User: How does this starting minibinder sit on its target, a DUF72 domain-containing protein from a Gammaproteobacteria bacterium?

Target: MSETHSPQLKLGTIGWEQGFEADHFYPDDLPEDWRLTYLSNELDRVAIPVLALQGVDEETVEEWEEDTHEQFRFYLWATSSDTPSQVAEALEKLSPLGEKLCAVLSEQPLTLNFSTVLLQPQTLKETMGEIQLLSVGGEVAIVEAQQELSPMVMRELLERLKGQQVDTLLFVPEAGLIANLANAETISALLG

Starting binder: MSKEQIKRRKELKKELKKLVLEENKEATPEFIKQGEFTNLEVFAFRKESFGELVKEAEAMIAAV

Backbone model:
């Protein structure tokens, strides 16, 4: 019996602010400082791009830790445009997250003073009909889907991720996000 | 606004965020039991419920 991973697929997004308007993800008139709490109400994971941390201070990161449920986890996503110095600076900014910061997802090889697994893409861009699969590490996949995926395409995606032992699926927020999250949850439970 | 009032509002807001998370997390079962709602419709009901709870929470914060 493995005690290291949840058997249930964890769902999340890239960020919680940009790209969410296209699908009306948040309740009308929701104050911006409630957005992360709402995301945590619906999802278990979020990845923060290094660039999104520009101008963010320590008190704000402390609030992110406090505003999410106890099993919620953050990833830091380092794209190919981020230097190792920028990633290291971002990690220091995120120190108030403590154990909630669970991994750095990196598009490039990095050497960091951080004890959590550094995940790198193994299959970068692959087209499955309406989607691009942006990144698959050992445990995490990032998907960009510009529209709602059909249930058949979603099932095929989830079966592939299960075969690769991916336990976390992150969506880039675009039109169709709500339907994709809902369908991923339902189909994943059926495959379980 | 006094330093004490600012602190009280901040603390109340954090407590209310936790409460709203707990209340909304448990809100859904009756809709599912009737089988008349898609997953998308269930999401919309939870979203609306969350929005209503936040409006109440913000009114409580503003009263402090």
């Amino acid at each position: 019996m493995s005690e290291t991973h949840s058997p249930q697929l964890k769902l999340g997004t890239i960020g919680w602010e940009q790209g969410f308007e296209a699908d009306h993800f948040y309740p009308d008139d929701l104050p911006e400082d409630w957005r992360l709490t709402y995301l945590s109400n619906e999802l278990d994971r979020v990845a923060i791009p290094v660039l999104a941390l520009q101008g963010v201070d320590e008190e704000t990161v402390e609030e992110w830790e406090e505003d999410t449920h106890e099993q919620f986890r953050f990833y830091l996503w380092a794209t190919s445009s981020d230097t190792p110095s920028q990633v290291a600076e971002a990690l220091e900014k995120l120190s108030p997250l403590g154990e909630k910061l669970c991994a750095v997802l990196s598009e490039q090889p990095l050497t960091l003073n951080f004890s959590t697994v550094l995940l790198q893409p193994q299959t970068l861009k692959e087209t499955m009909g309406e989607i691009q699969l942006l990144s698959v590490g050992g445990e995490v996949a990032i998907v960009e889907a510009q529209q709602e995926l059909s249930p058949m395409v979603m099932r095929e995606l989830l079966e592939r991720l299960k075969g690769q032992q991916v336990d976390t699926l992150l969506f880039v927020p675009e039109a169709g996000l709500i339907a994709n999250l809902a369908n991923a949850e339902t189909i994943s439970a059926l495959l379980g | 606004m006094s330093k004490e009032q600012i602190k009280r509002r901040k603390e109340l807001k954090k407590e209310l965020k936790k409460l709203v998370l707990e209340e909304n997390k448990e809100a859904t079962p009756e809709f599912i039991k009737q089988g008349e709602f898609t997953n998308l419709e269930v999401f919309a009901f939870r979203k609306e419920s969350f929005g209503e709870l936040v409006k109440e929470a913000e009114a409580m914060i503003a009263a402090v």

Reply: It uses two helices. On the first, Lys10, Lys13, Lys14 and Lys17 pair with the target's Glu59, Asp33, Glu66 and Asp67. On the second, Phe50 and Val54 pack around the target's Trp34, Lys47 reaches the loop at His24, and Leu40 and Phe43 lie against Ile178. Every structure here is computed, and every effect comes from comparing predictions rather than measurements.

User: What does L19E do in the first round?

Reply: It is predicted to bind more tightly and becomes the working design. Neither leucine nor glutamate makes steady contact with the target from here, so the contacts don't explain the gain.

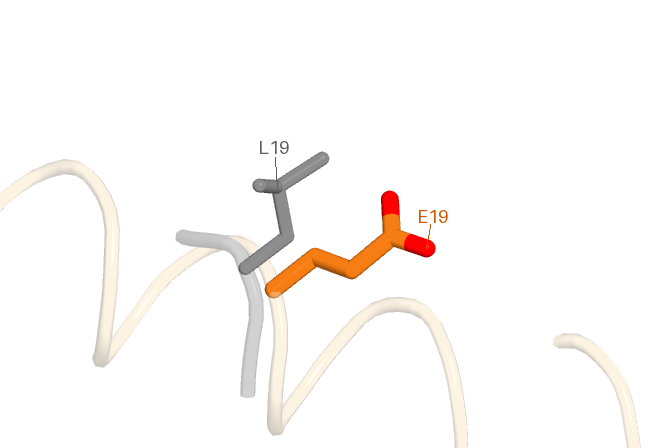
L19E, with no target residue near enough to draw; close-ups show old side chains in gray, new ones in orange and target residues in blue. The close-ups each come from a single predicted structure, whose polar contacts are dashed; the text follows the consensus of the predictions, so the two can differ.

User: And F43E?

Reply: Predicted binding is weaker, so phenylalanine stays. Its ring packs against the target's Glu42 and Ile178. Glutamate gives up that packing and brings a negative charge near the target's Glu185, probably a poor trade.

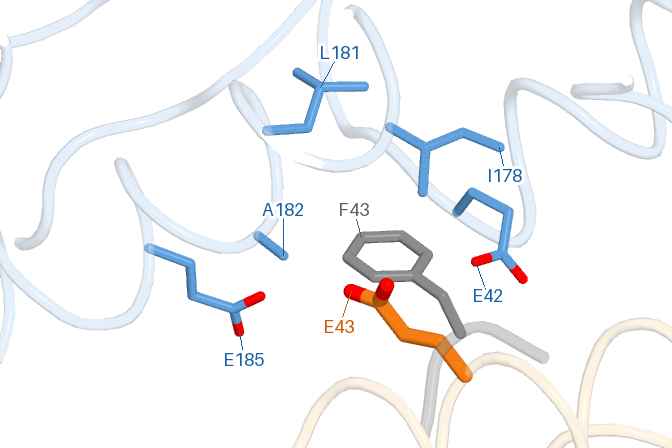
F43E with target Glu42, Ile178 and Glu185.

User: What about L21M + F43M?

Reply: The pair is expected to help and joins the working design. Met21 keeps most of leucine's contacts and adds a backbone hydrogen bond to the target's Asn41. Met43 stays on the target's Ile178 and trades Glu42 for Ala182. A flexible nonpolar chain may suit that patch, but either edit could account for the gain.

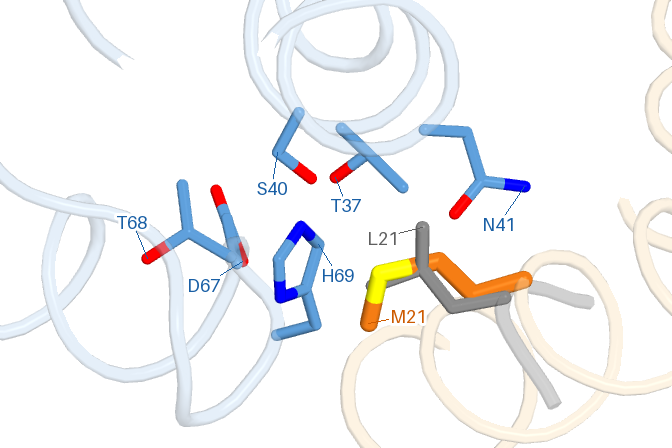
L21M with target Thr37, Asn41, Thr68 and His69.

User: How does L40I + K47H fare?

Reply: It is predicted to bind more weakly and is set aside. Ile40 rests on the target's Ala179 instead of Ile178 and Ala182. His47 makes more hydrogen bonds to the target's loop backbone than lysine does, but stops packing on Phe25. Lost packing may outweigh the added bonds.

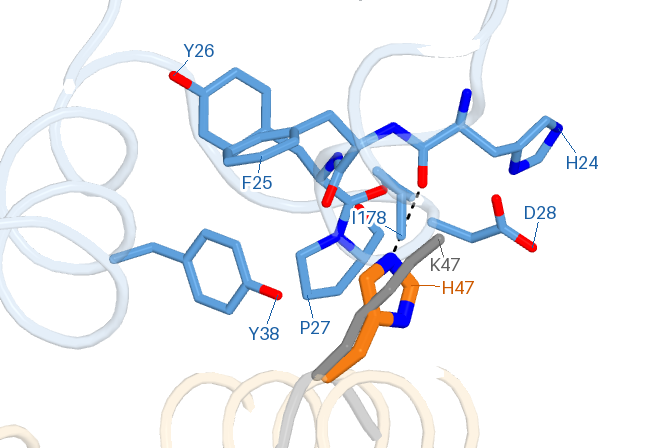
K47H with target His24, Phe25, Tyr26 and Pro27.

User: K25P + F50W + G51Q?

Reply: Predicted binding is far weaker, and no reliable placement emerges. In the working design, Lys25 touches the target's Asn41, Phe50 nestles among Leu30, Trp34, Thr37 and Tyr38, and Gly51 grazes Pro27. Proline could disturb the helix, or the larger side chains could crowd the interface.

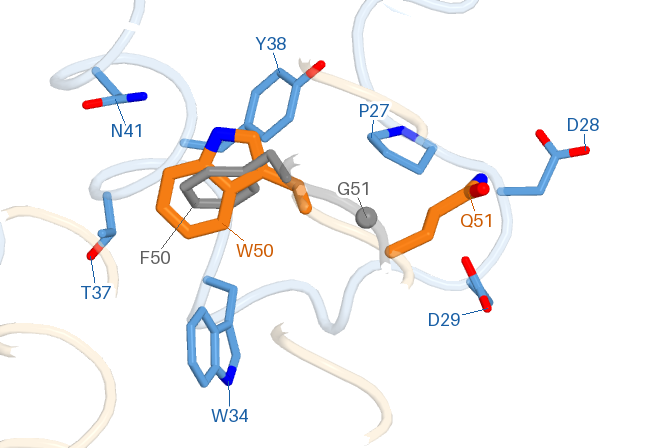
F50W and G51Q with target Pro27, Trp34, Thr37 and Tyr38.

User: What happens with N24H + V54Y?

Reply: These edits are expected to hurt badly. His24 keeps asparagine's hydrogen bond to the target's Asn41. Tyr54 keeps valine's packing on the target's Leu30, Pro31 and Trp34, and adds a bond to the Asp29 backbone. The binder's Met21 and Glu58 lose contacts, perhaps because of the added bulk, though the cause is unclear.

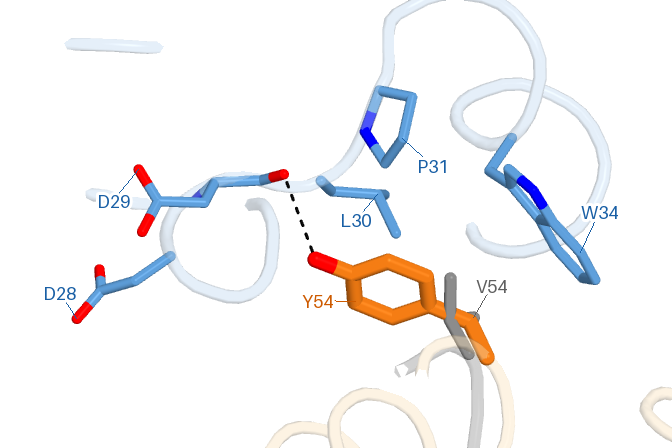
V54Y with target Asp29, Leu30, Pro31 and Trp34.

User: And N39Y + F50L + A57W?

Reply: The variant is predicted to bind far more weakly, with no dependable pose to inspect. The edits replace Asn39, which hydrogen-bonds to the target's Ala182 and Glu185, along with Phe50 and Ala57, which both touch the target's Trp34. Any of the three could be responsible.

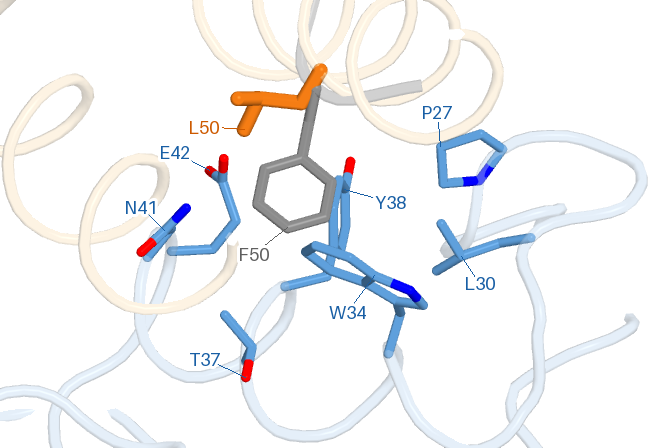
F50L with target Leu30, Trp34, Thr37 and Tyr38.

User: What does L40E + K47Y do?

Reply: It weakens predicted binding. Glu40 only brushes the target's Ala179 and Ala182, giving up leucine's packing on Ile178. Tyr47 still bonds to the target's loop but loses Tyr38, which lysine reaches. Both losses are plausible causes, so Leu40 and Lys47 stay.

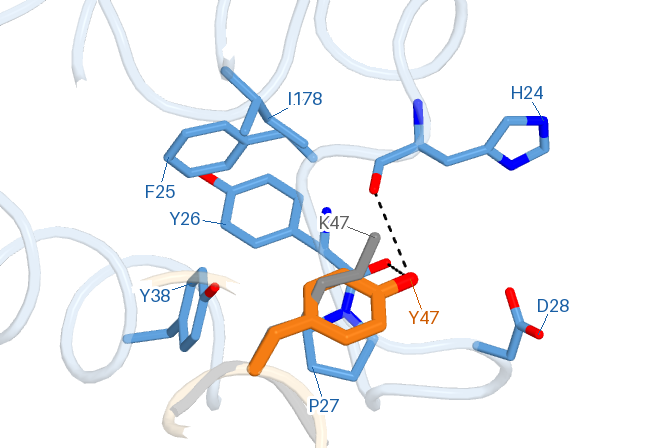
K47Y with target His24, Tyr26, Pro27 and Tyr38.

User: How about K14N + K47S + V54I?

Reply: This set is expected to hurt greatly, and the binder's position becomes uncertain. Asparagine cannot form Lys14's salt bridge to the target's Glu66, and serine is probably too short to span the target's loop and Tyr38 as Lys47 does. Isoleucine's share, in place of Val54 beside the target's Trp34, is unknown.

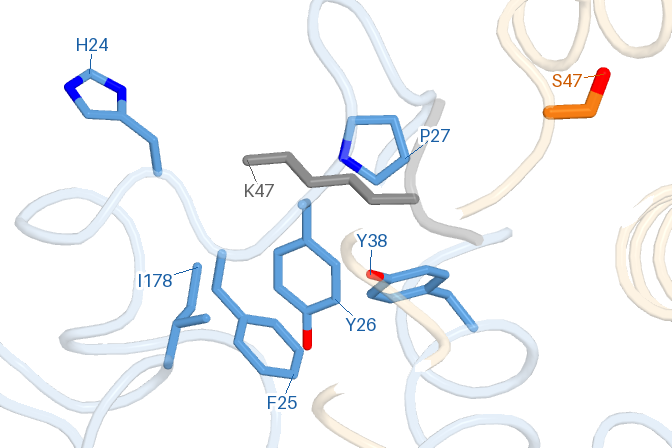
K47S laid onto the earlier design's pose, with target His24, Phe25, Pro27 and Tyr38.

User: And L40R alone?

Reply: Predicted binding is about the same, so leucine stays. Arginine leaves the target's Ile178 and Ala182, but packs on Ala179 and forms a salt bridge with Glu148. The new contacts may roughly repay the old.

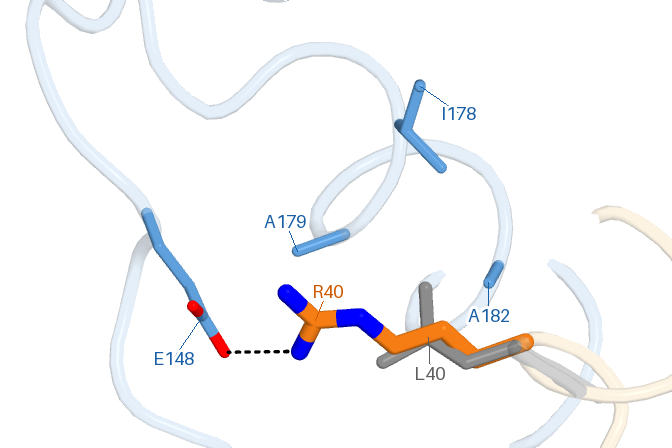
L40R with target Glu148, Ile178, Ala179 and Ala182.

User: What comes of K14I + F50L + A57K?

Reply: The design is predicted to bind much more weakly. Ile14 touches the target's Glu66 but cannot pair with its charge. Leu50 keeps only the target's Tyr38, losing Leu30, Trp34 and Thr37, while Lys57 touches Trp34 as alanine does. The lost salt bridge and emptier pocket are both suspects.

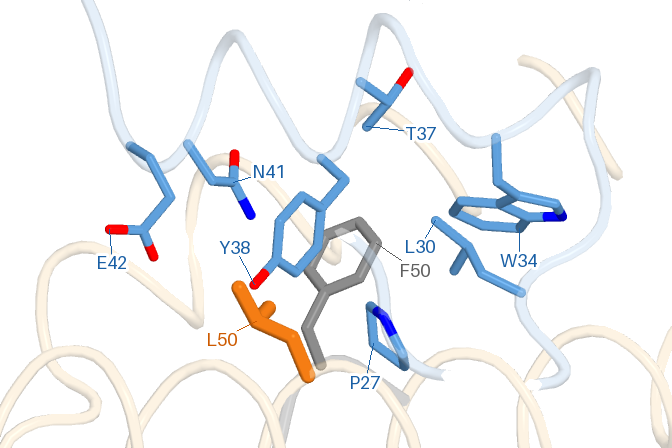
F50L with target Leu30, Trp34, Thr37 and Tyr38.

User: L16F?

Reply: It is expected to make little difference and isn't kept. Leucine and phenylalanine both just skim the target's Trp34, and contacts elsewhere are both gained and lost. This position seems too peripheral for a ring to add much.

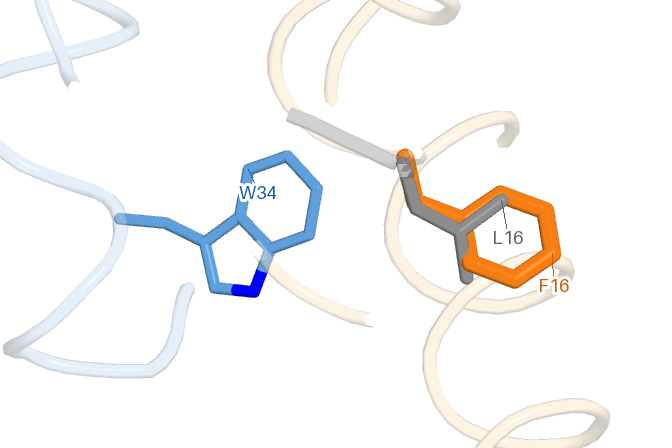
L16F with target Trp34.

User: What about M21L + N39S + V54Q?

Reply: Predicted binding is weaker. Leu21 loses methionine's contacts with the target's Thr68 and His69, and the backbone bond to Asn41. Ser39 bonds to the target's Thr186 instead of Ala182 and Glu185. Gln54 keeps valine's neighbors but puts a polar amide on a largely nonpolar surface. No single edit can be blamed.

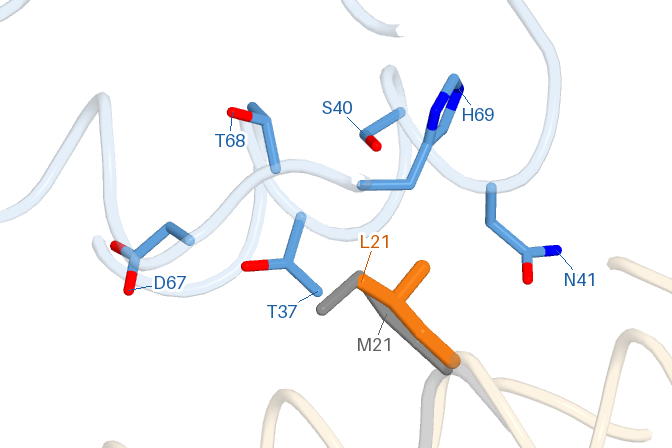
M21L with target Thr37, Asn41, Thr68 and His69.

User: How does K10A + F50Q + V54I do?

Reply: It is expected to hurt a great deal, and the binder shifts on the target. Ala10 loses lysine's salt bridges to the target's Glu59 and Glu63. Gln50 hydrogen-bonds to the target's Tyr38 and Asn41 but leaves Leu30, Trp34 and Thr37, while Ile54 loses Pro31. The new polar bonds apparently cannot cover those losses.

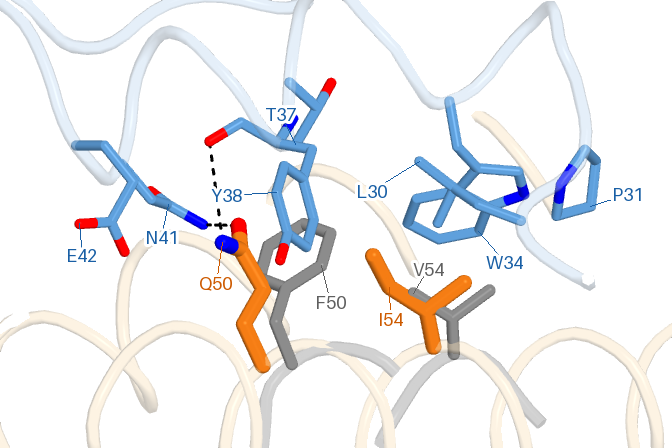
F50Q and V54I with target Leu30, Pro31, Trp34, Tyr38 and Asn41.

User: And V20F + F50K?

Reply: Predicted binding is far weaker. Phe20 extends valine's contact with the target's Trp34 to Thr37, Tyr38 and Asn41. Lys50 bonds to the target's Asn41 and Glu42 but, of phenylalanine's partners, keeps only Tyr38. A ring arriving from the other helix doesn't seem to replace Phe50.

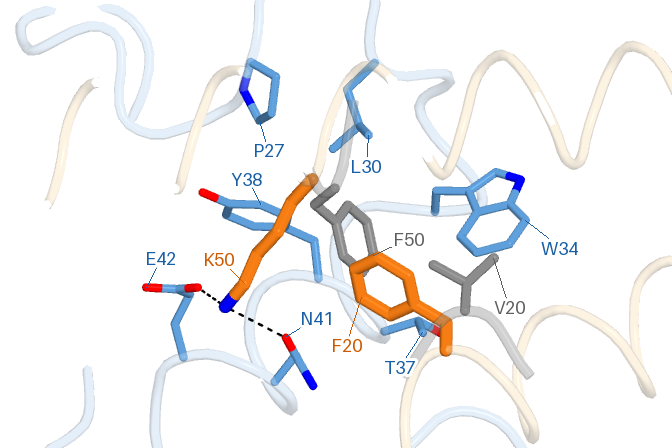
F50K and V20F with target Trp34, Thr37, Tyr38, Asn41 and Glu42.

User: What does F50V do by itself?

Reply: It is predicted to bind more weakly. Valine holds only the target's Tyr38, although the binder's Met21 picks up Trp34 and Tyr38. This edit isolates position 50 and suggests that being nonpolar isn't enough: the pocket seems to need phenylalanine's size and shape.

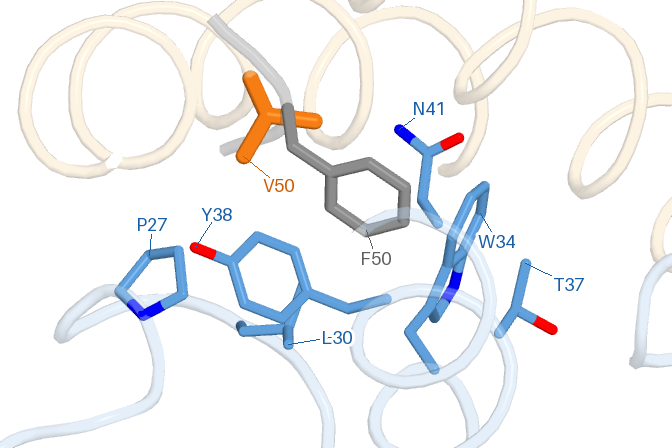
F50V with target Leu30, Trp34, Thr37 and Tyr38.

User: And M21L + P29V + S49L?

Reply: Predicted binding is stronger, and this becomes the working design. Leu21 packs on the target's Thr37 and Asn41, again without methionine's additional contacts. Positions 29 and 49 make no steady target contact before or after. Their edits might stabilize the binder's helices, but the contacts don't explain the gain.

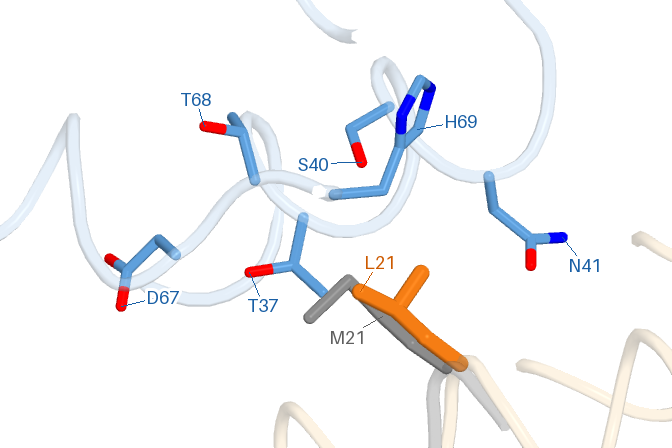
M21L with target Thr37, Asn41, Thr68 and His69.

User: Which design is best overall?

Reply: That one, which is predicted to bind far more tightly than the start. It carries L19E + P29V + F43M + S49L, with position 21 back to leucine. Of the four changed residues, only Met43 steadily touches the target.

Final binder: MSKEQIKRRKELKKELKKEVLEENKEATVEFIKQGEFTNLEVMAFRKELFGELVKEAEAMIAAV

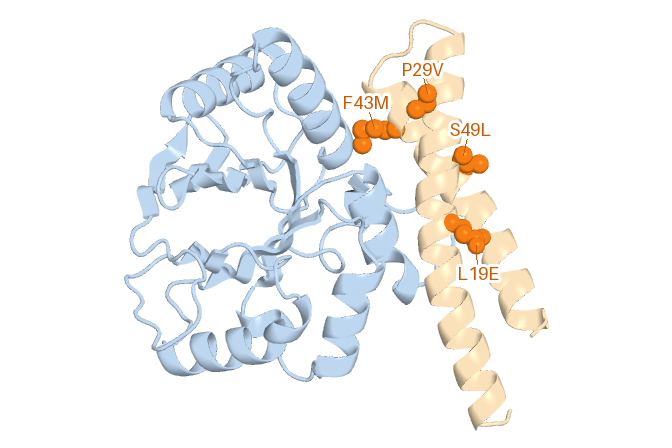
The final complex, with the target pale blue, the binder pale orange and side chains that differ from the start as orange spheres.

User: So what does this target want from a binder?

Reply: The predictions favor phenylalanine at binder position 50, against the target's Leu30, Trp34, Thr37 and Tyr38, with compact nonpolar Val20, Val54 and Ala57 around Trp34. Every variant replacing Phe50 or Val54 has weaker predicted binding, though only F50V stands alone.

They also favor binder lysines at 10, 13, 14 and 17 facing the target's acidic residues, Arg46 against its Glu42, and Lys47 spanning its His24 loop and Tyr38, with support mostly from contacts and combined edits. Beside the target's Ile178 and Ala182, they favor a nonpolar residue such as Met43, leucine or arginine at 40, and Asn39 for hydrogen bonds. Binder position 21 accepts leucine or methionine.

They argue against an acid at 43, a smaller or polar residue at 50, and giving up packing for extra hydrogen bonds.